# Shaping a nanobody against the helical face of profilin

The surface at issue here was a largely helical face of profilin from Mortierellaceae, where the helix near the start of the chain lies beside the one at its end. It offered a binder a mixture of aliphatic and aromatic side chains, polar amides and charged groups.

The target sequence: MSWQQYVDDTLIGSGKVAKAAILGHDGSIWASTPDFKIPPAEGQKLEQAFTSTDDIAANGLYLLSKKYIYLRKPQENVIYAREGSNGVVCYKSSQCVIIGYYDEHHSAGNCNQIVENLGDYLLAQGF

The starting binder, a nanobody of 113 residues: EVQLVESGGGVVQPGGSLRLSCVASRIGYKIYLAAWYRQTPGNQRDWLATITRNGGSDYADSVKGRFTVSRDNAKNTVYLQMNSLRPEDTALYYCRDLIGGYWGQGTLVTVSS

Here is the predicted structure of the unmutated complex.
């Protein structure tokens, strides 16, 4: 029910997502795992990427100062990016952005599906 | 409030099959991300399988190849098909909504001669 419960119970509790955050569209942190507190400036830059991917395609997506290579935009509100064996899915809803991180012990496809299922649910609830 | 309701449990001989069902108690509540668990007395609930809204599924090694999770979104129902049942599959089986955090009351499966 709370934003932190979505991170802890839905995302992390799935066993398919290693780190996660939910950000407001201004980049403020609504909830996150302790090791995934994304600076608001990076969240704001991610917001711009949903409108145009030109910058992240040329320069990369930065989260906690790590450079992720932009992979693709499977839907208008979803961004996939990778750093080596690790990666992220970023899902933009009406009121927030959900970020899931996977490492070498997790499948990108499984992580993406969990985050996208939560995102679809939140959109259906008006968030 | 939402409560999940499991059904389809019962007594079956080794090698037999059962199909469990899971629905939400509230009209209009959609199950997006669901999982099946089981519990034997004195133990924690063991994860068995997860299914996404699009039907993507994953399984614990202990049941892979014998159990199949599926869903019918028109009926808002999640299923667990259990084949080649063994005595060690005897347990209380739970459905969980992984987004809302809701559990059911469980349905008992007993595998014995």
């Amino acid at each position: 029910m709370s934003w932190q419960q979505y991170v802890d119970d839905t995302l992390i509790g799935s066993g398919k997502v290693a780190k996660a955050a939910i950000l407001g569209h201004d980049g403020s942190i609504w909830a996150s795992t302790p090791d995934f507190k994304i600076p608001p400036a990076e969240g704001q830059k991610l917001e711009q990427a949903f409108t145009s991917t030109d910058d992240i395609a040329a320069n990369g997506l930065y989260l906690l100062s790590k450079k992720y290579i932009y992979l693709r935009k499977p839907q208008e509100n979803v961004i996939y990016a990778r750093e080596g064996s690790n990666g992220v899915v970023c899902y933009k809803s009406s009121q927030c952005v959900i970020i899931g991180y996977y490492d070498e012990h997790h499948s990108a496809g499984n992580c993406n599906q969990i985050v996208e299922n939560l995102g679809d649910y939140l959109l259906a609830q008006g968030f | 409030e939402v409560q999940l309701v499991e059904s389809g449990g019962g007594v079956v001989q080794p090698g037999g099959s059962l199909r469990l069902s899971c629905v939400a108690s509230r009209i209009g509540y959609k199950i997006y991300l669901a999982a099946w668990y089981r519990q034997t007395p004195g133990n924690q609930r063991d994860w068995l399988a997860t299914i996404t809204r699009n039907g993507g599924s994953d399984y614990a090694d202990s049941v892979k190849g014998r159990f199949t999770v599926s869903r019918d979104n028109a009926k808002n129902t999640v299923y667990l098909q259990m084949n080649s049942l063994r005595p060690e599959d005897t347990a209380l089986y739970y459905c969980r909504d992984l987004i809302g955090g809701y559990w059911g009351q469980g349905t008992l499966v007993t595998v014995s001669s």

All structures and changes in binding described here were computed, not measured. Residues are numbered sequentially along each chain, without an antibody numbering scheme. In each trial, a script made substitutions in the working design, meaning the best binder so far. The starting nanobody had no reliable pose on profilin.

## Trial 1: R53S and G100K

R53S in CDR2 and G100K in CDR3 together appeared detrimental to predicted binding. They removed a positive charge from one binding loop and added one to another. Neither the starting design nor the variant could be placed with confidence, so no contacts explained the result.

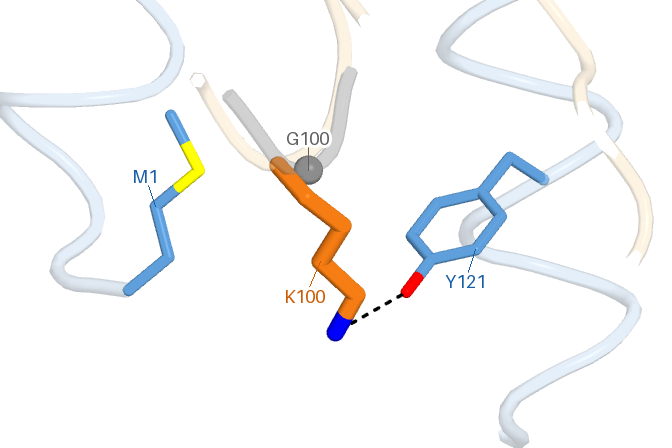
G100K near target M1 and Y121, with the old side chain in gray, the new one in orange and the target's residues in blue. These views use one predicted model apiece and draw its polar contacts as dashes; the text goes by what most predictions agree on, which may be fewer bonds.

## Trial 2: Y29S and R53K

The computed effect of Y29S and R53K on binding was negative. The first took an aromatic ring out of CDR1, while the second kept the charge in CDR2 but exchanged a guanidinium group for an amine. The pose remained uncertain, and the pair was dropped.

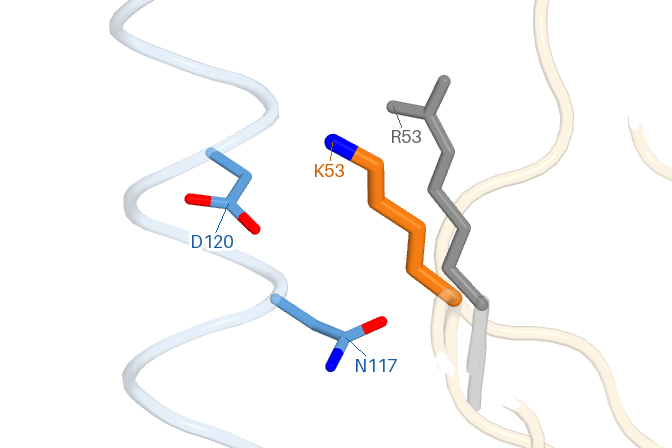
R53K beside target N117 and D120.

## Trial 3: Y32R

Y32R was predicted to be worse than the working design at binding profilin. It replaced a flat CDR1 ring with a long, flexible cation. Because it came alone, it indicated a preference for tyrosine over arginine here, although there was no dependable pose to show why.

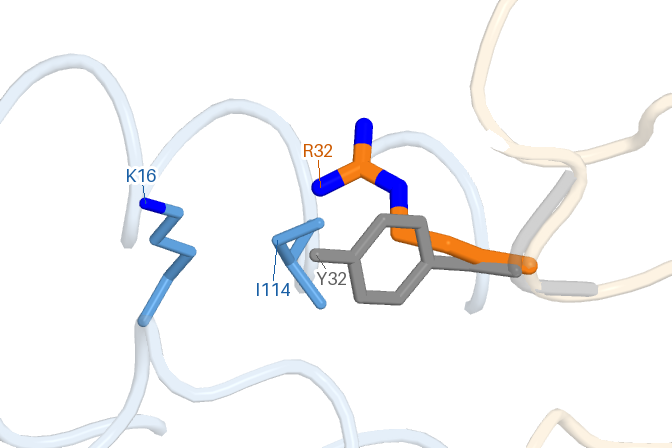
Y32R with target K16 and I114, the old binder laid onto the new pose.

## Trial 4: Y32K and D58E

Y32K with D58E appeared harmful to modelled binding. Another cation took the tyrosine's place, and an acidic side chain in CDR2 grew by one methylene. The result echoed Y32R, but D58E could have contributed, and the binder still had no settled position. The starting sequence remained the working design.

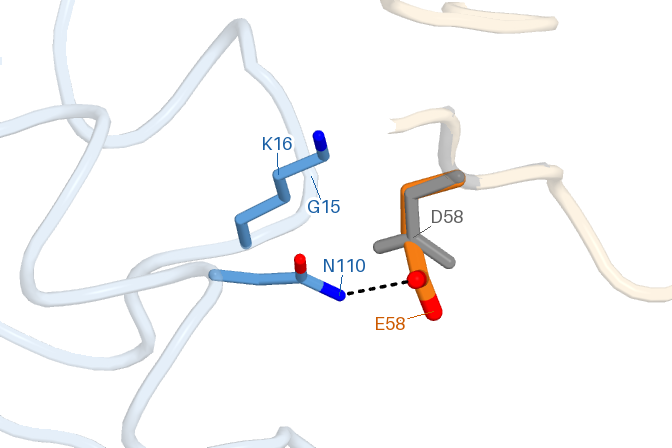
D58E near target G15, K16 and N110, the old binder laid onto the new pose.

## Trial 5: T52Y and I99T

The predicted effect of T52Y and I99T on binding was strongly positive. The nanobody now took a well-defined pose along profilin's final helix. In CDR2, Y52 lay against target Q113 and I114, and in CDR3, T99 rested on target L118 and Y121.

Tyrosine offers a broad ring that can cover neighbouring side chains on a helix, while threonine keeps isoleucine's branching in a smaller, more polar form. Either could have improved the fit, and this trial did not separate them. Both were carried into the working design.

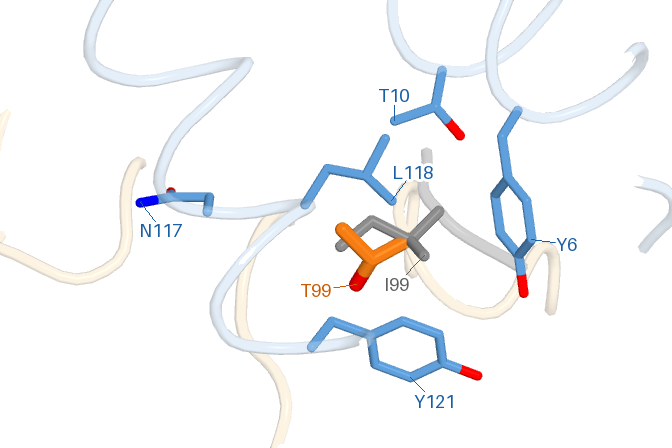
I99T among target Y6, T10, N117, L118 and Y121.

## Trial 6: Y32T

Relative to the new working design, Y32T was expected to be highly detrimental to binding. Binder Y32 had leaned on target D120, Y121 and A124, toward the end of the final helix. With threonine, the pose was no longer trustworthy. A short side chain probably could not span the patch that the ring had covered.

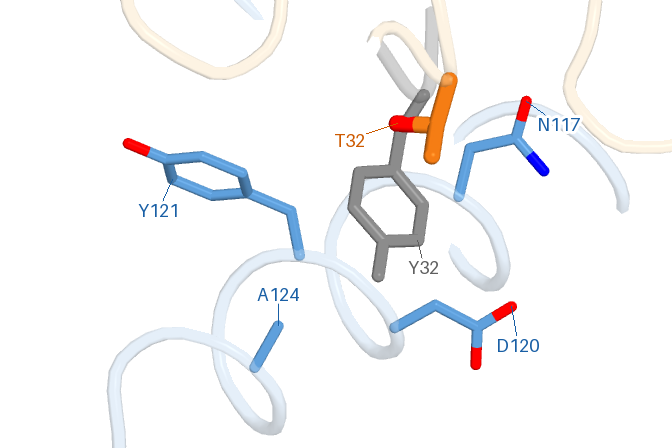
Y32T with target N117, D120, Y121 and A124, the variant laid onto the earlier design's pose.

## Trial 7: L98N and G100K

L98N with G100K appeared very damaging to predicted binding. In CDR3, the backbone of L98 had formed a hydrogen bond to target T10, and G100 had just grazed target M1 and Y121. The variant could not be positioned reliably. It had both lost a hydrophobic side chain and replaced a flexible glycine, so the cause remained open.

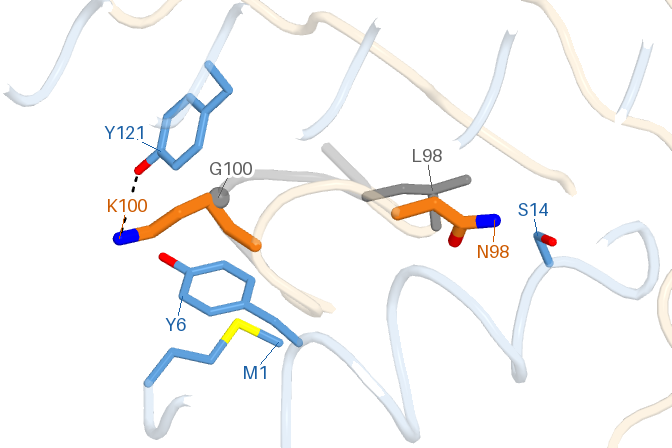
G100K and L98N with target M1, Y6, S14 and Y121.

## Trial 8: Y32W and G101Y

The modelled effect of Y32W and G101Y on binding was strongly negative. Binder Y32 had covered target D120, Y121 and A124, while G101 in CDR3 had only brushed target M1. With larger side chains at both positions, no clear pose emerged. Tryptophan may have fitted the tyrosine's patch poorly, or a ring at 101 may have disturbed the loop.

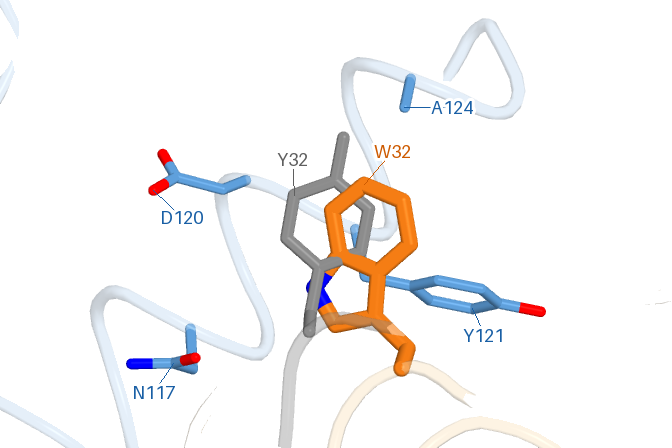
Y32W beside target N117, D120, Y121 and A124.

## Trial 9: R53F and T99E

R53F with T99E was predicted to leave binding far weaker than in the working design. The backbone of binder R53 had hydrogen-bonded to target N117, and binder T99 had met target L118 and Y121. Confidence in the pose disappeared. Placing a carboxylate against leucine and an aromatic ring was a plausible cost, since charges resist losing their water, but R53F could have shared the blame.

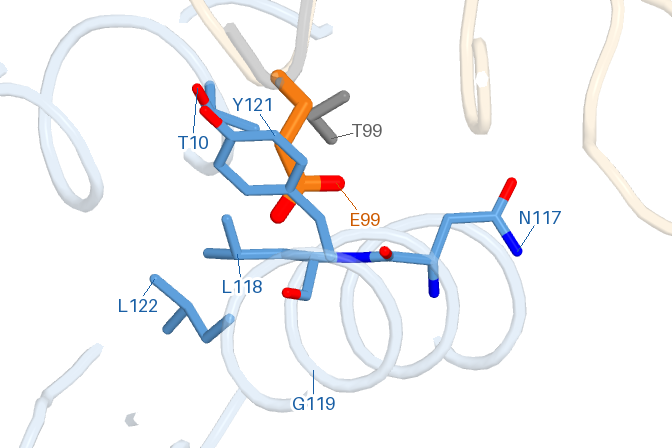
T99E near target T10, N117, L118 and Y121, the variant laid onto the earlier design's pose.

## Trial 10: L98N

L98N alone appeared severely detrimental to computed binding. The pose became uncertain, as in trial 7, showing that G100K was not needed for that loss. The contacts did not explain this, because asparagine could in principle make the same backbone hydrogen bond to target T10. Leucine may instead have helped hold CDR3 in shape.

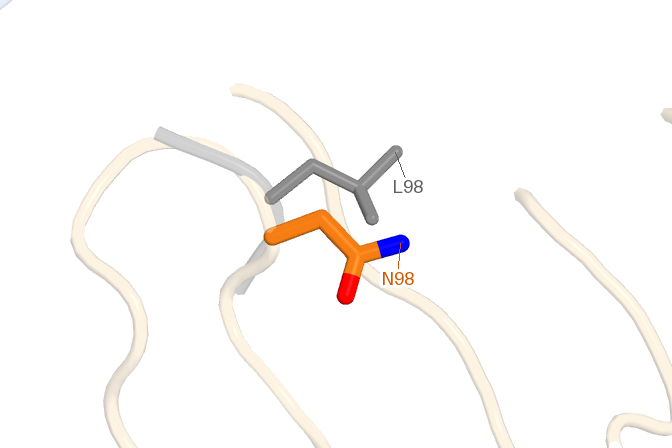
L98N, with no target residue close enough to be drawn.

## Trial 11: Y52T and G100N

The effect of Y52T and G100N on predicted binding was sharply negative. Y52T removed the ring that had rested on target Q113 and I114, and G100N introduced an amide where the binder had lightly touched target M1 and Y121. No dependable pose remained. Lost packing and a changed CDR3 conformation were both possible explanations.

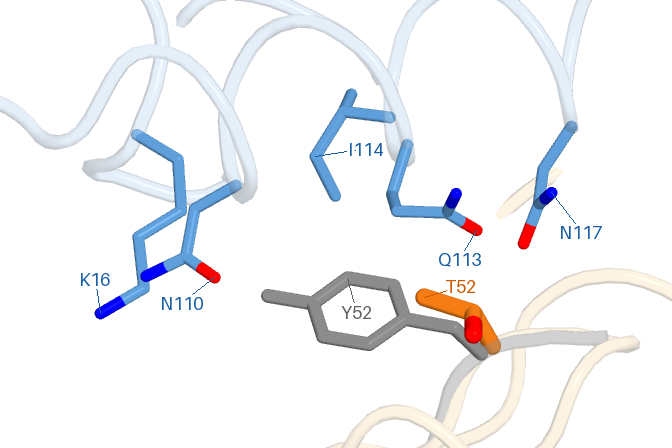
Y52T with target K16, N110, Q113, I114 and N117, the variant laid onto the earlier design's pose.

## Trial 12: R53L and T99Q

Compared with the working design, R53L with T99Q was expected to bind much worse. The old residues had supplied a backbone hydrogen bond to target N117 and packing against target L118 and Y121, whereas the variant had no convincing placement. Glutamine is neutral, so a negative charge at 99 could not explain both this result and trial 9. A long polar side chain at 99, or a hydrophobic one at 53, could.

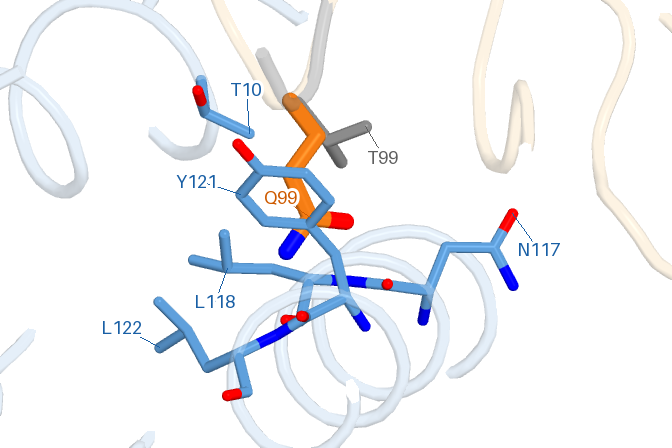
T99Q near target T10, N117, L118 and Y121, the variant laid onto the earlier design's pose.

## Trial 13: L33V and T99L

L33V with T99L appeared unfavorable for modelled binding, although a defined pose survived. In CDR1, V33 kept leucine's contact with target I114 and also touched target N117. Binder L99 retained target L118 and Y121, reached target T10 and N117, and made a backbone hydrogen bond to target Y6.

Elsewhere, binder Y52 met target K16 and binder N54 hydrogen-bonded to target Q113, while binder D58 lost its packing against K16. The wider reach at 99 did not yield a better design, perhaps because the pair shifted how the loops sat. Neither substitution was kept.

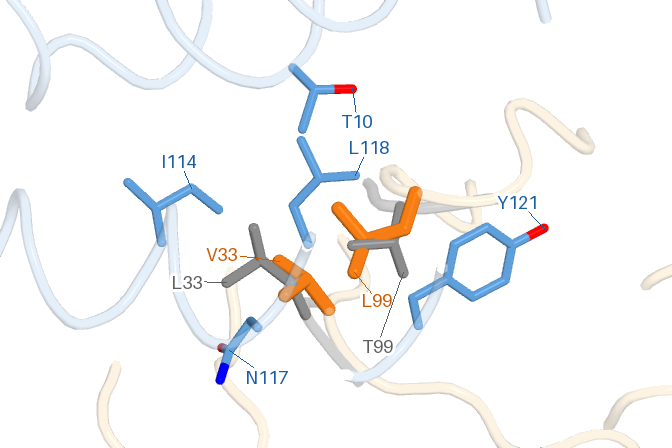
T99L and L33V among target T10, I114, N117, L118 and Y121.

## Trial 14: R53S and T99F

The computed effect of R53S and T99F on binding was negative. Binder S53 hydrogen-bonded to target Q113 and N117, replacing arginine's backbone bond to N117. Like leucine before it, F99 extended beyond target L118 and Y121 to T10 and N117, with a backbone bond to target Y6.

Binder Y29 gained a hydrogen bond to target Y121, and binder Y32 reached target N117. In CDR2, Y52 traded target Q113 for K16, and D58 again lost its packing on that lysine. The similar rearrangements in these two trials suggested that bulk at 99 might displace CDR2, though neither tested it alone.

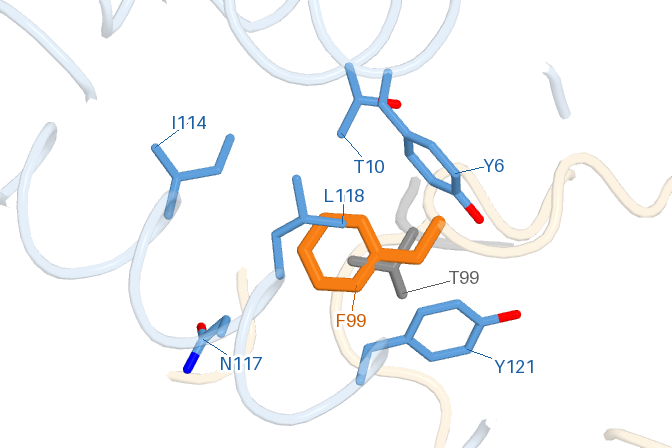
T99F among target Y6, T10, I114, N117, L118 and Y121.

## Trial 15: Y52T

Relative to the working design, Y52T was predicted to be roughly neutral for binding. Tyrosine had lain against target Q113 and I114. Threonine gave up I114 but still touched Q113 and added a hydrogen bond to it, which may have compensated. The working design kept Y52.

This variant was simply the starting sequence plus I99T, so I99T was enough for the gain in trial 5. It also differed from the trial 11 variant only at position 100, pointing to G100N as the damaging substitution there.

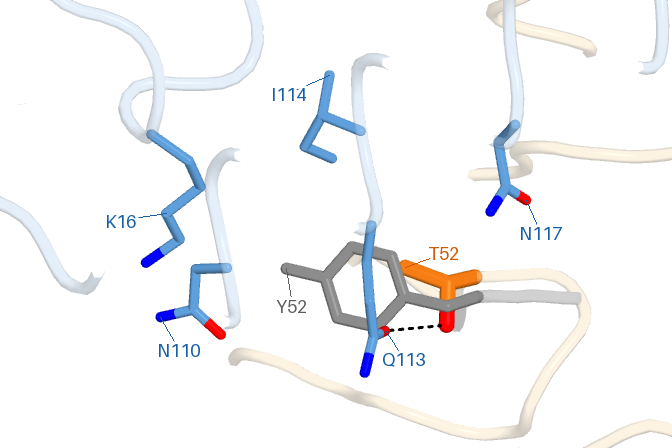
Y52T beside target K16, N110, Q113, I114 and N117.

## Trial 16: G100K

G100K alone appeared beneficial to predicted binding. Where glycine had scarcely reached target M1 and Y121, lysine lay against both and hydrogen-bonded to target Y6. Its hydrocarbon stem probably suited the methionine and the ring, while its amine offered a polar tip. The shorter asparagine could not have provided the same reach.

Binder T50 and Y52 also gained contact with target K16, and binder N54 bonded to target Q113. In exchange, binder Y29 lost its packing on target Y121, and binder T99 came away from target L118. G100K joined the working design, despite having been part of unfavorable pairs in trials 1 and 7.

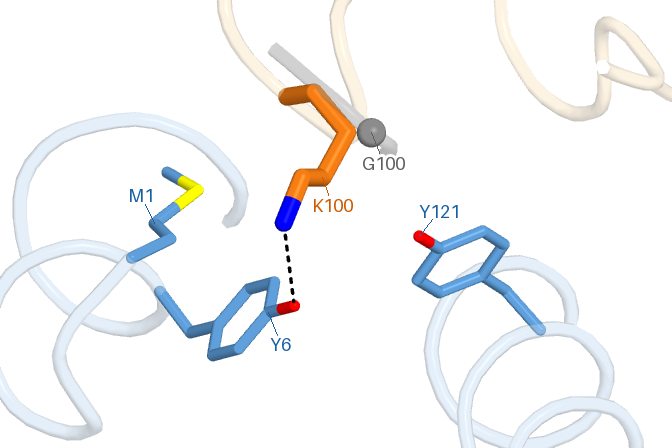
G100K with target M1, Y6 and Y121.

## Trial 17: R53S and T99I

The modelled effect of R53S and T99I on binding was positive. Binder S53 kept the backbone hydrogen bond to target N117 and also engaged it through its side chain. Binder I99 preserved threonine's backbone bond to target T10 and its packing on target Y121, and recovered target L118. The hydrogen bonds from binder N54 to target Q113 and from binder K100 to target Y6 were lost.

A small hydroxyl beside an amide and a hydrocarbon beside a leucine both made chemical sense, but neither substitution could be credited alone. Both were carried forward, returning position 99 to its original residue.

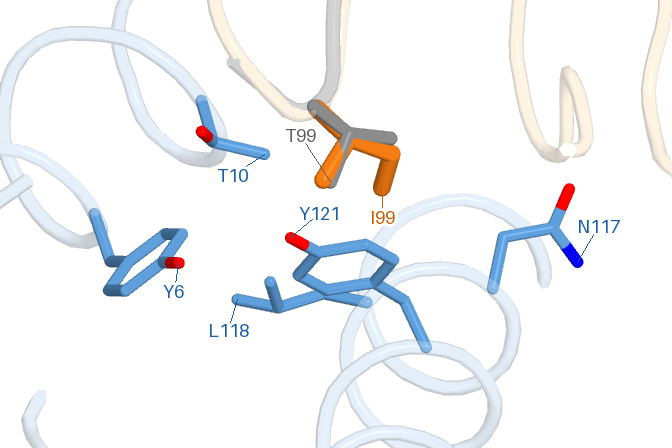
T99I among target Y6, T10, N117, L118 and Y121.

## Trial 18: Y32S

Y32S was expected to weaken binding greatly relative to the working design. Binder Y32 had been resting on target D120 and Y121, and with serine the pose became unreliable. As with threonine, keeping a hydroxyl was insufficient, which suggested that the ring's shape and reach mattered. The tyrosine stayed.

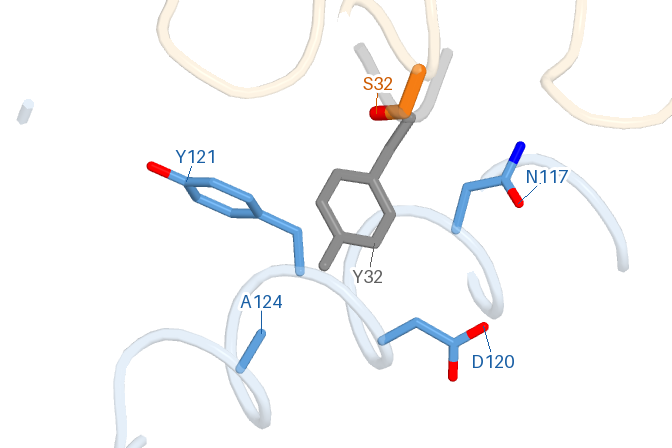
Y32S beside target N117, D120, Y121 and A124.

## The resulting design

The best design overall came from trial 17: EVQLVESGGGVVQPGGSLRLSCVASRIGYKIYLAAWYRQTPGNQRDWLATIYSNGGSDYADSVKGRFTVSRDNAKNTVYLQMNSLRPEDTALYYCRDLIKGYWGQGTLVTVSS

It differed from the start by T52Y, R53S and G100K, had a confidently modelled interface, and was predicted to bind far better. Only T52Y separated it from the unfavorable variant of trial 1. Thus Y52, dispensable alongside R53, T99 and G100, mattered greatly alongside S53, I99 and K100. The value of a substitution depended on the rest of the binder.

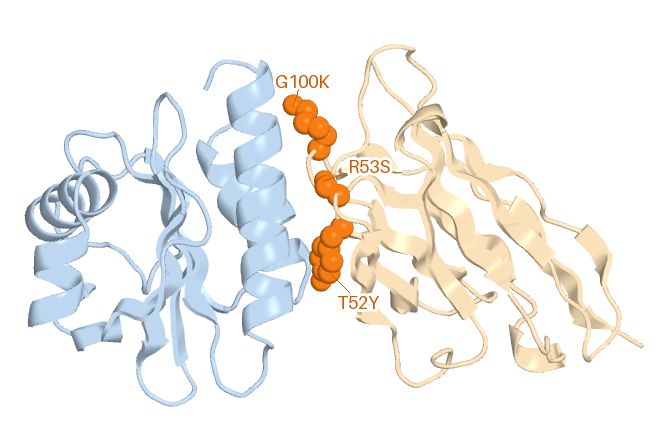
The whole final complex, with profilin in pale blue, the binder in pale orange and the side chains that differ from the start as orange spheres.

## What this profilin wants from a binder

The predictions favored a binder that covered the final helix and reached across to the first. In CDR1, that meant tyrosine at 32 against target D120 and Y121, with the aliphatic L33 on target I114 and N117.

In CDR2, the favored arrangement spread Y52 over target K16, N110, Q113 and I114, with a hydrogen bond to N110, and set a small, polar S53 beside target N117. Binder T50 touched target K16, while the acidic D58 formed a salt bridge with that lysine and a hydrogen bond to target N110, though neither position was tested alone.

In CDR3, the predictions favored leucine at 98 and a compact, beta-branched residue at 99, isoleucine or threonine according to context. Their backbones bonded to target T10, with the side chain at 99 facing target L118 and Y121. Lysine at 100 extended the coverage to target M1.

The clearest things to avoid were small or positively charged replacements for binder Y32 and asparagine at 98 or 100. Long polar or bulkier residues at 99, hydrophobic residues at 53, and larger side chains at 32 and 101 were also disfavored, but only in pairs, so those warnings were less certain.